The target was a bacterial DUF4280 domain-containing protein, possibly just one domain of it: MAGIEDTYIVHCAQTTCDMGMRASRIVLTKSHGVFLKGMAQMHVKDCKETENIICFGGCMSPENPKTVEAAKEVAREVAAETEMDFEEYVTDMFTQETEEGKKVMACFGECTPEIVSIKWDKEKEDVYVEPGNKALLGAATLTCKYGGIIEIVTTGQPEE

The starting antibody Fv, numbered sequentially along each chain, was: VH: DVQLQESGPGLVKPSQSLSLTCSVTGYSITSGYRSSWIRQFPGNKLEWMGYIHYKGMAAFNPSLKSRFSITRDTSKNQFFLKLNSVTTEDTATYYCTRFSLRRYYIDFWGQGTSVTVSS VL: DIQLTQTTSSLSASLGDRVTISCRASQDVFNMVNWYQQKPDGTVKLLIYYASNLNSGVPSRFTASGSGRDYSLAISNLEQEDIATYFCQQIQEMPYTFGGGTKLEIK

Co-folded model of the target and the binder:
Amino acid sequence: MAGIEDTYIVHCAQTTCDMGMRASRIVLTKSHGVFLKGMAQMHVKDCKETENIICFGGCMSPENPKTVEAAKEVAREVAAETEMDFEEYVTDMFTQETEEGKKVMACFGECTPEIVSIKWDKEKEDVYVEPGNKALLGAATLTCKYGGIIEIVTTGQPEE
Amino acid sequence: DVQLQESGPGLVKPSQSLSLTCSVTGYSITSGYRSSWIRQFPGNKLEWMGYIHYKGMAAFNPSLKSRFSITRDTSKNQFFLKLNSVTTEDTATYYCTRFSLRRYYIDFWGQGTSVTVSS
Amino acid sequence: DIQLTQTTSSLSASLGDRVTISCRASQDVFNMVNWYQQKPDGTVKLLIYYASNLNSGVPSRFTASGSGRDYSLAISNLEQEDIATYFCQQIQEMPYTFGGGTKLEIK
């Protein structure tokens, strides 16, 4: 379950998003010049969606417009297969709410991470991978604009 | 202790709907997991059917999307499977499971309930 | 859909042996492979996640490895309690498909 929370993270560490379809990885396009067991070490600023965050295959968040559009397409397909009126089916599907007040959606839309955090939120005090950038620890999380919480689940380091 | 328990009819006629209940104890279905259904056919083949997110959104195996739905009752800590228009090919043991969003694996399985689709 | 093939559907081995169970994916799955143990009574437990990580409470005689399309589970010092069917699962891409299972018996 755990054991990585206070551990350094290197290139290709595995990550998850609670809105995602699959686990993914965080990556470096260029090392910072610091290595652990031959793998490039990461720091807390390695959180850019165009460089470091590989998408999670799909997104089920109703705050993601791509997810909403994908859900409507599924509803159209089902309505066509059952010969129901599309507007009636979509209305029924999207007007039911969970106890948390969210509509139930039966699909994934495109995962387009937009990281609202300026850095990963857990770092090793007084350990720097680059000047000004502290070493990333496994307990760190990021938040996506669409409400997804991104966590680290492996260190990326070779097995002992 | 975490426990998931399936319940429902063991026999369903072709063209009818299959409905199953999973009763959950030891954790809340609204707390950081997805609640999922997996079935095992005669001959051991396992099939992931779909899951419902702790915030209420669902996703399904594409092969089942028009027939299969998952719903839940958070006040009873239960979630449900409904499979429409069943055929003999839907005969299987059905498991309800907990899908961990921290690790993306199934960490707890129910005992399984056998369902036969037969005239 | 990504197909997972466990070419050996059944294995017989003696107590104390080492056995290896193979799982091959129809395409790269980038170490997104889990292994499950199903006991004869139907009880299922997670053994290995992400190709090689041992789940909490699983004996260290279970190990696993692999990359790309090829993955394996090894059991050392085989014990009577290891009689079970073993399944690999990929979580790279929905739907999360399983291998066909490998039944382990003690002779």

Every structure and binding effect here was computed, and none was measured.

## Step 1: Position 104

We began with Y to H at heavy-chain position 104, in CDR-H3. The tyrosine had packed against target T16 and G20 through R22, and hydrogen-bonded to the C17 and G20 backbones. Next to the starting design, the variant was predicted to bind better, and it became the reference. Histidine kept only T16, but heavy-chain H53 gripped target D18 more closely and heavy-chain Y51 moved from target F108 to M60. Perhaps the smaller ring let its neighbors settle.

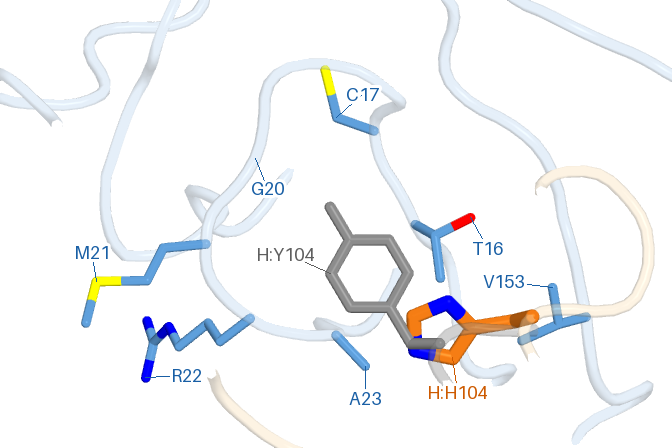
Heavy-chain Y to H at position 104, old side chain gray and new orange, with target T16, C17 and G20 through R22 in blue. These views use one predicted model apiece and draw its polar contacts as dashes; the text follows the consensus of the predictions, so the two can differ.

## Step 2: Positions 57 and 92

Next came M to N at heavy-chain position 57 and Q to E at light-chain position 92. Methionine had rested on target M19, M60 and P62, while glutamine hydrogen-bonded to the target's A23 backbone. There was reason to expect much weaker binding. The pose shifted, asparagine found no steady partner, and glutamate traded A23 for a salt bridge with target R25. Either loss could have been responsible.

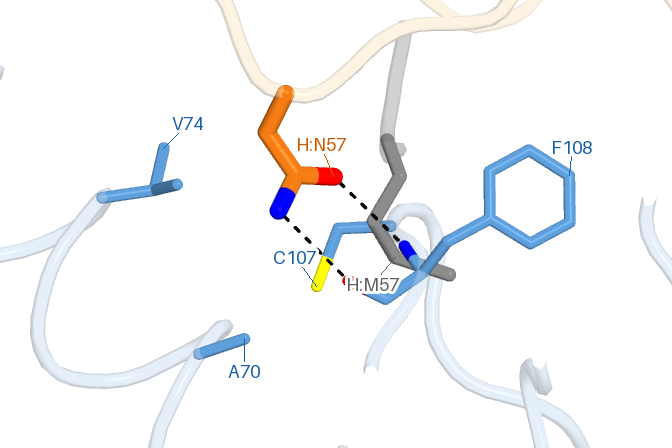
Heavy-chain M to N at position 57 near target C107 and F108, with the old binder laid onto the new pose.

## Step 3: Positions 58 and 30

We paired A to F at heavy-chain position 58 with F to L at light-chain position 30. Alanine had grazed target M60, M105 and A106, and the phenylalanine's backbone bonded to target Q14. The mutations compromised predicted affinity. The new ring packed on target Q96 and A106, while leucine kept the bond and reached R25. These added contacts left the decline unexplained.

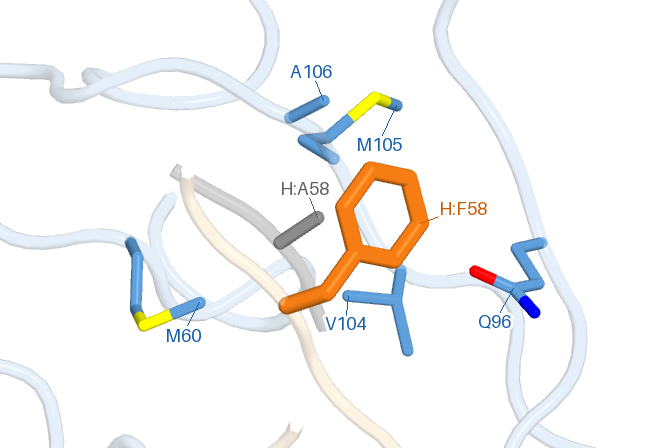
Heavy-chain A to F at position 58, with target Q96 and A106.

## Step 4: Positions 51 and 50

Two tyrosines changed: Y to R at heavy-chain position 51 and Y to N at light-chain position 50. They had covered target M60 and V153, respectively. Affinity was estimated to be far below the reference's. In a shifted pose, arginine bonded to the target's D18 backbone and asparagine only brushed V153 and T154. Polar groups probably replaced the rings' packing poorly.

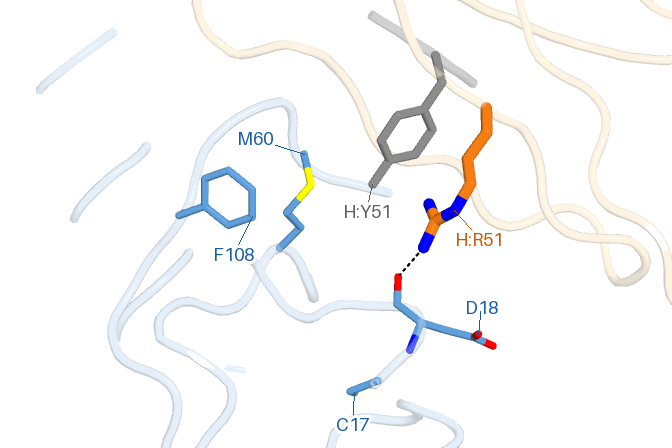
Heavy-chain Y to R at position 51, with target D18 and M60.

## Step 5: Positions 54 and 101

The heavy chain took Y to D at position 54 and L to F at position 101. Both originals had met target D18, tyrosine by hydrogen bonding and leucine by packing. Modelled binding afterward was weaker. Aspartate had no stable contact, phenylalanine turned to target I149 and E151, and heavy-chain R34 lost its bond to D18. Loosening the hold on D18 was a plausible cause.

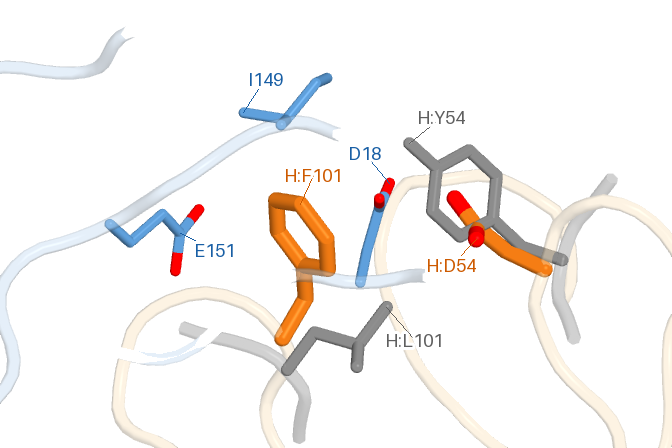
Heavy-chain Y to D at position 54 and L to F at position 101, with target D18, I149 and E151.

## Step 6: Positions 53 and 92

We combined H to K at heavy-chain position 53 with Q to E at light-chain position 92. Histidine had packed on and hydrogen-bonded to target D18, and glutamine held target A23. Next to the reference, the variant was predicted to bind far worse. No reliable pose emerged, so we could not tell whether lysine reached D18 or which mutation did the damage.

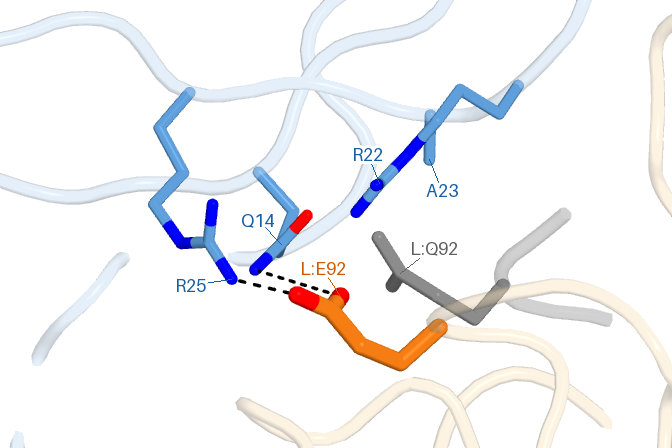
Light-chain Q to E at position 92, with target A23 and R25.

## Step 7: Position 58

Then came A to V at heavy-chain position 58, where alanine had only skimmed target M60, M105 and A106. We could expect binding to be neither stronger nor weaker. Valine packed on target V104, a hydrophobic contact that apparently added little. Alanine stayed.

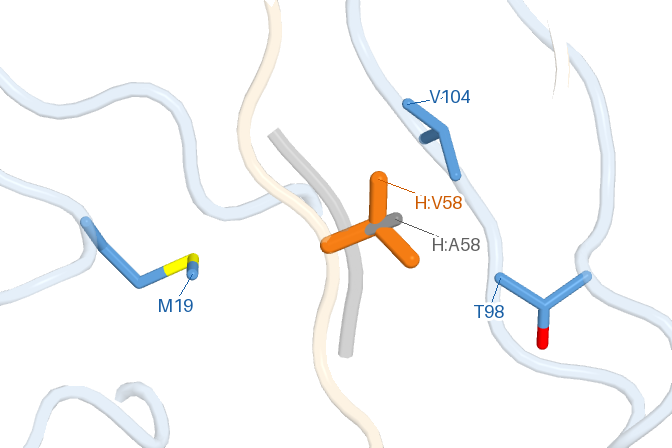
Heavy-chain A to V at position 58 near target V104, with the old binder laid onto the new pose.

## Step 8: Positions 30 and 92

The light chain took F to Y at position 30 and Q to V at position 92, whose original residues had bonded to target Q14 and A23. The pair severely compromised predicted affinity, and the complex could not be placed with confidence. Valine lacks glutamine's hydrogen-bonding amide, which may have mattered, though tyrosine could not be cleared.

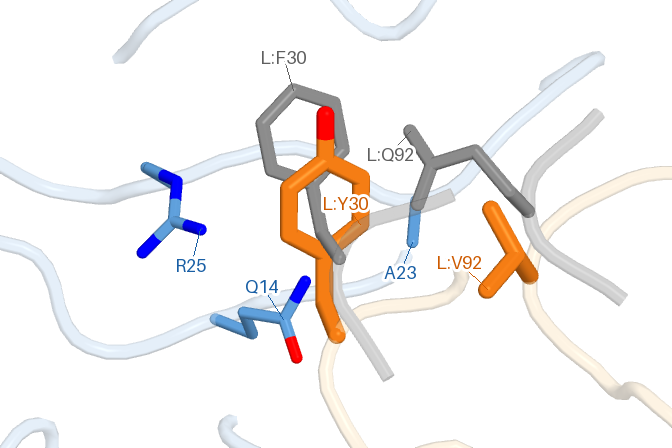
Light-chain F to Y at position 30 and Q to V at position 92, with target Q14 and A23.

## Step 9: Positions 34 and 92

We tried R to I at heavy-chain position 34 with Q to D at light-chain position 92. These residues had hydrogen-bonded to the target backbone at D18 and A23. Estimated affinity was far lower than the reference's, and the pose was again uncertain. Neither new side chain could donate a hydrogen bond, a possible explanation. Every replacement of light-chain Q92 had fared badly, though always alongside another mutation.

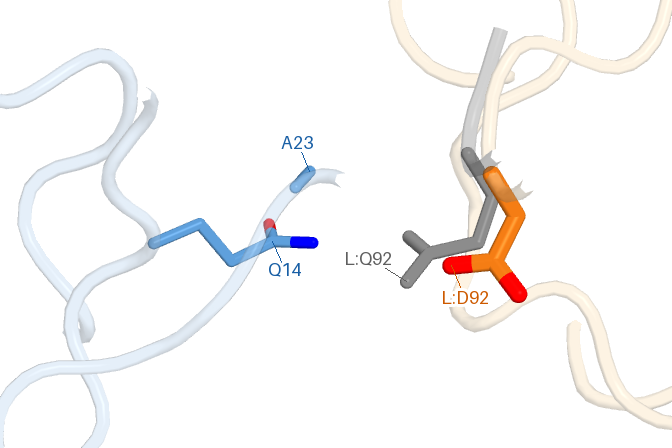
Light-chain Q to D at position 92 near target Q14 and A23, with the variant laid onto the reference pose.

## Step 10: Position 59

Next was A to T at heavy-chain position 59, where alanine had sat against target F108. Computed binding afterward was much weaker. Threonine packed on target M60 instead, and a new salt bridge from light-chain E93 to target R22 did not compensate. The spot beside F108 probably needed something small and nonpolar.

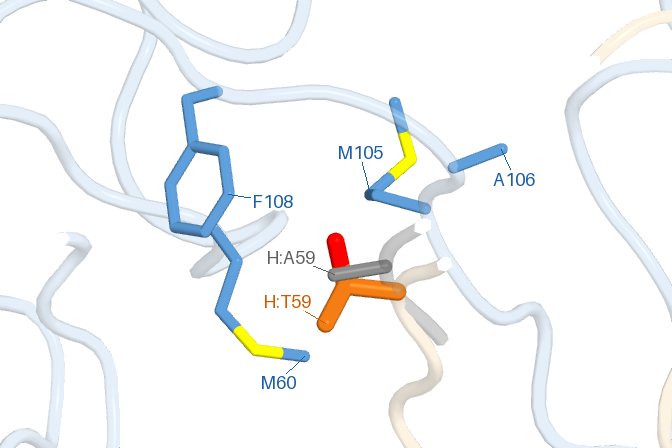
Heavy-chain A to T at position 59, with target M60 and F108.

## Step 11: Positions 57 and 94

Two methionines changed: M to L at heavy-chain position 57 and M to Q at light-chain position 94. The first had touched target M19, M60 and P62, while the second packed on target F108 and shared a backbone bond with M21. The variant was predicted to bind better than the reference, and took its place. Leucine packed on target M19, P62 and V104. Glutamine gave up F108 but kept the backbone bond, packed on M21 and bonded to the G20 backbone. Either the reshaped hydrophobic fit or the added bond could have helped.

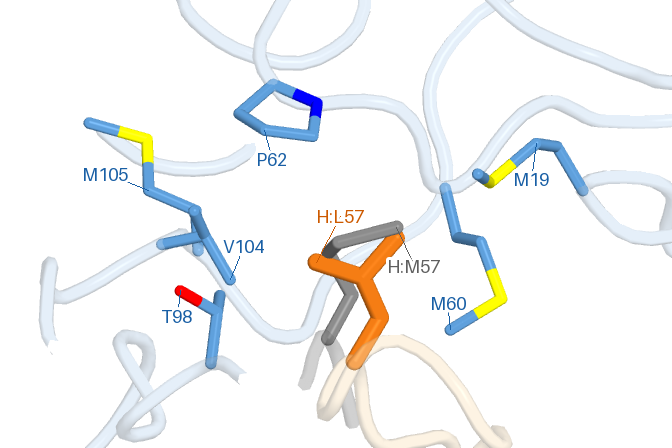
Heavy-chain M to L at position 57, with target M19, M60, P62 and V104.

## Step 12: Position 50

We made Y to F at light-chain position 50, where tyrosine had lain against target V153 and T154. There was reason to expect little change in binding. Phenylalanine kept both contacts, suggesting that the hydroxyl was dispensable. The reference kept tyrosine.

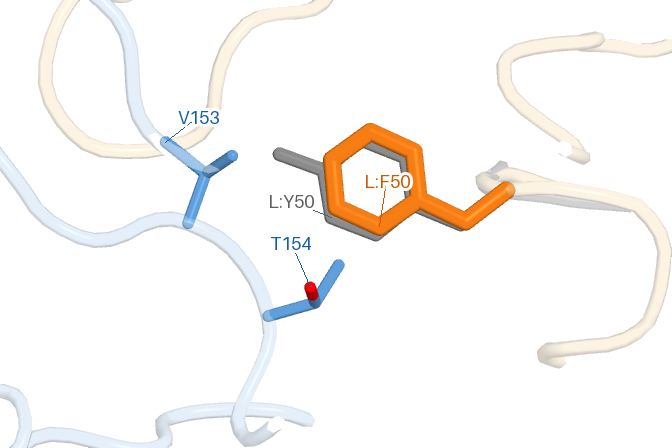
Light-chain Y to F at position 50, with target V153 and T154.

## Step 13: Position 60

Then came F to L at heavy-chain position 60, whose ring had rested on target A106. The mutation spared predicted affinity. Leucine also reached A106, so an aromatic ring seemed unnecessary, but the reference was unchanged.

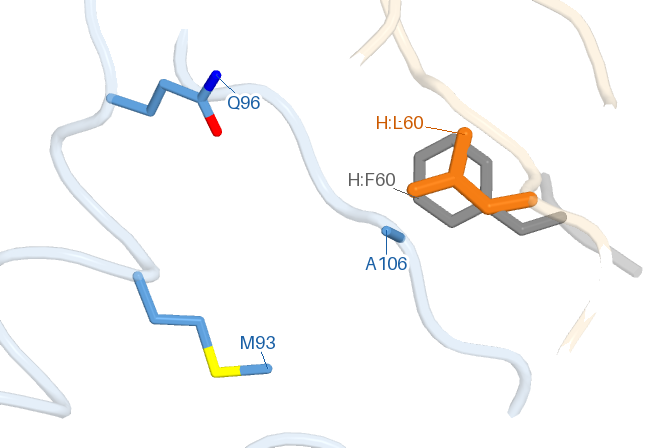
Heavy-chain F to L at position 60, with target A106.

## Step 14: Positions 60 and 103

The heavy chain took F to I at position 60 and R to K at position 103. The originals had packed on target A106 and formed a salt bridge with target E5, respectively. Affinity was estimated to be close to the reference's. Both contacts disappeared, with lysine just grazing target M1, so neither seemed essential. Neither mutation was kept.

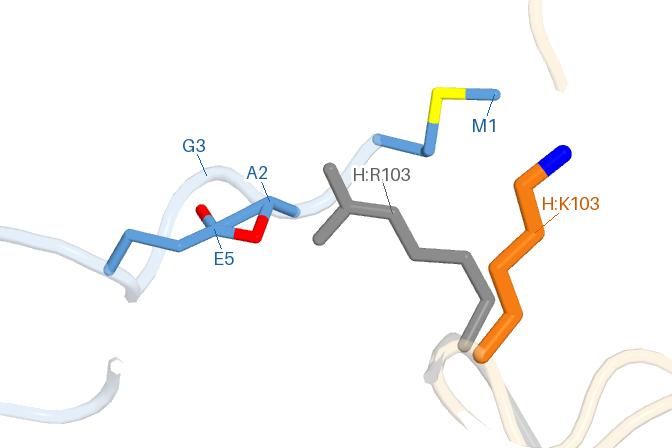
Heavy-chain R to K at position 103, with target M1 and E5.

## Step 15: Position 57

We tried L to E at heavy-chain position 57, where leucine had nestled among target M19, P62 and V104. Predicted binding afterward was far weaker, with no dependable pose. Burying a charge in this hydrophobic patch was probably costly, consistent with the polar asparagine's lack of contacts earlier.

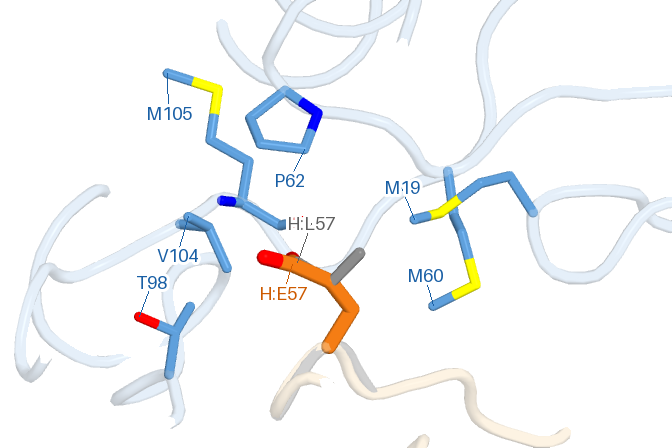
Heavy-chain L to E at position 57 near target M19, P62 and V104, with the variant laid onto the reference pose.

## Step 16: Position 102

We made R to G at heavy-chain position 102. Arginine had formed salt bridges with target E5 and E151 and hydrogen bonds to the G138 and I152 backbones. Next to the reference, the variant was predicted to bind far worse. Glycine scarcely reached E151, and heavy-chain L101 and light-chain Q94 also lost contacts. The arginine had probably anchored the loop.

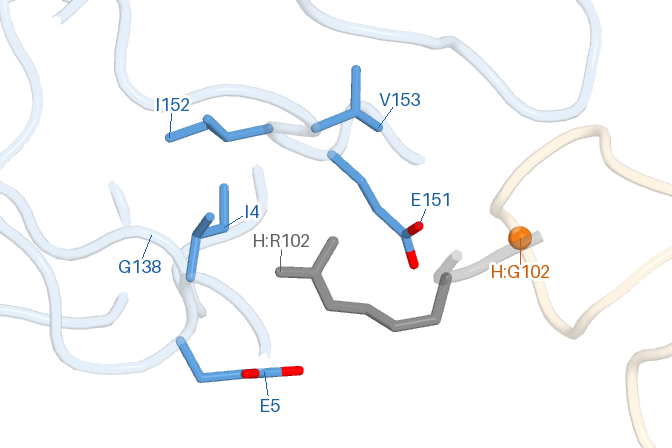
Heavy-chain R to G at position 102, with target E5, G138, E151 and I152.

## What the predictions favored

The best design came from step 11, carrying heavy-chain H104 and L57 and light-chain Q94. It had a confidently modelled interface and was predicted to bind far better than the start.

Its sequence was: VH: DVQLQESGPGLVKPSQSLSLTCSVTGYSITSGYRSSWIRQFPGNKLEWMGYIHYKGLAAFNPSLKSRFSITRDTSKNQFFLKLNSVTTEDTATYYCTRFSLRRHYIDFWGQGTSVTVSS VL: DIQLTQTTSSLSASLGDRVTISCRASQDVFNMVNWYQQKPDGTVKLLIYYASNLNSGVPSRFTASGSGRDYSLAISNLEQEDIATYFCQQIQEQPYTFGGGTKLEIK

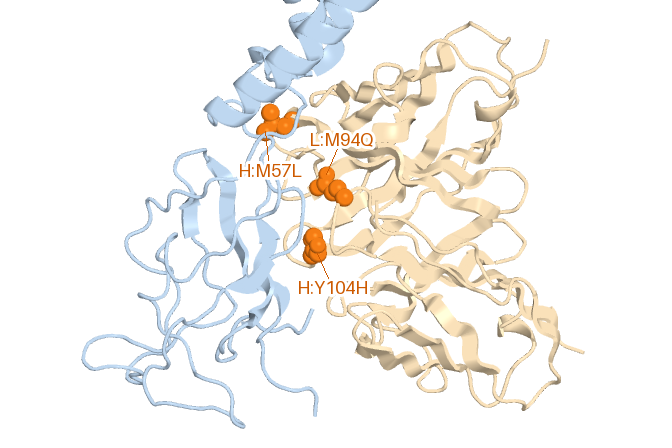
The final complex, target pale blue and binder pale orange, with side chains changed from the start as orange spheres.

On the heavy chain, the predictions favored arginine at 102 facing target E5 and E151, a hydrophobic residue at 57 against target M19, P62 and V104, alanine at 59 beside target F108, and histidine over tyrosine at 104. Paired mutations also argued for keeping heavy-chain R34, H53, Y54 and L101 around target D18, and heavy-chain Y51 on target M60.

On the light chain, they suggested glutamines at 92 and 94 to hydrogen-bond with the target backbone at A23 and G20, and a ring at 50 over target V153. Heavy-chain positions 60 and 103 tolerated conservative changes. The things to avoid were polar or charged residues at heavy-chain 57, a larger polar residue at 59, and stripping away the side chain at 102.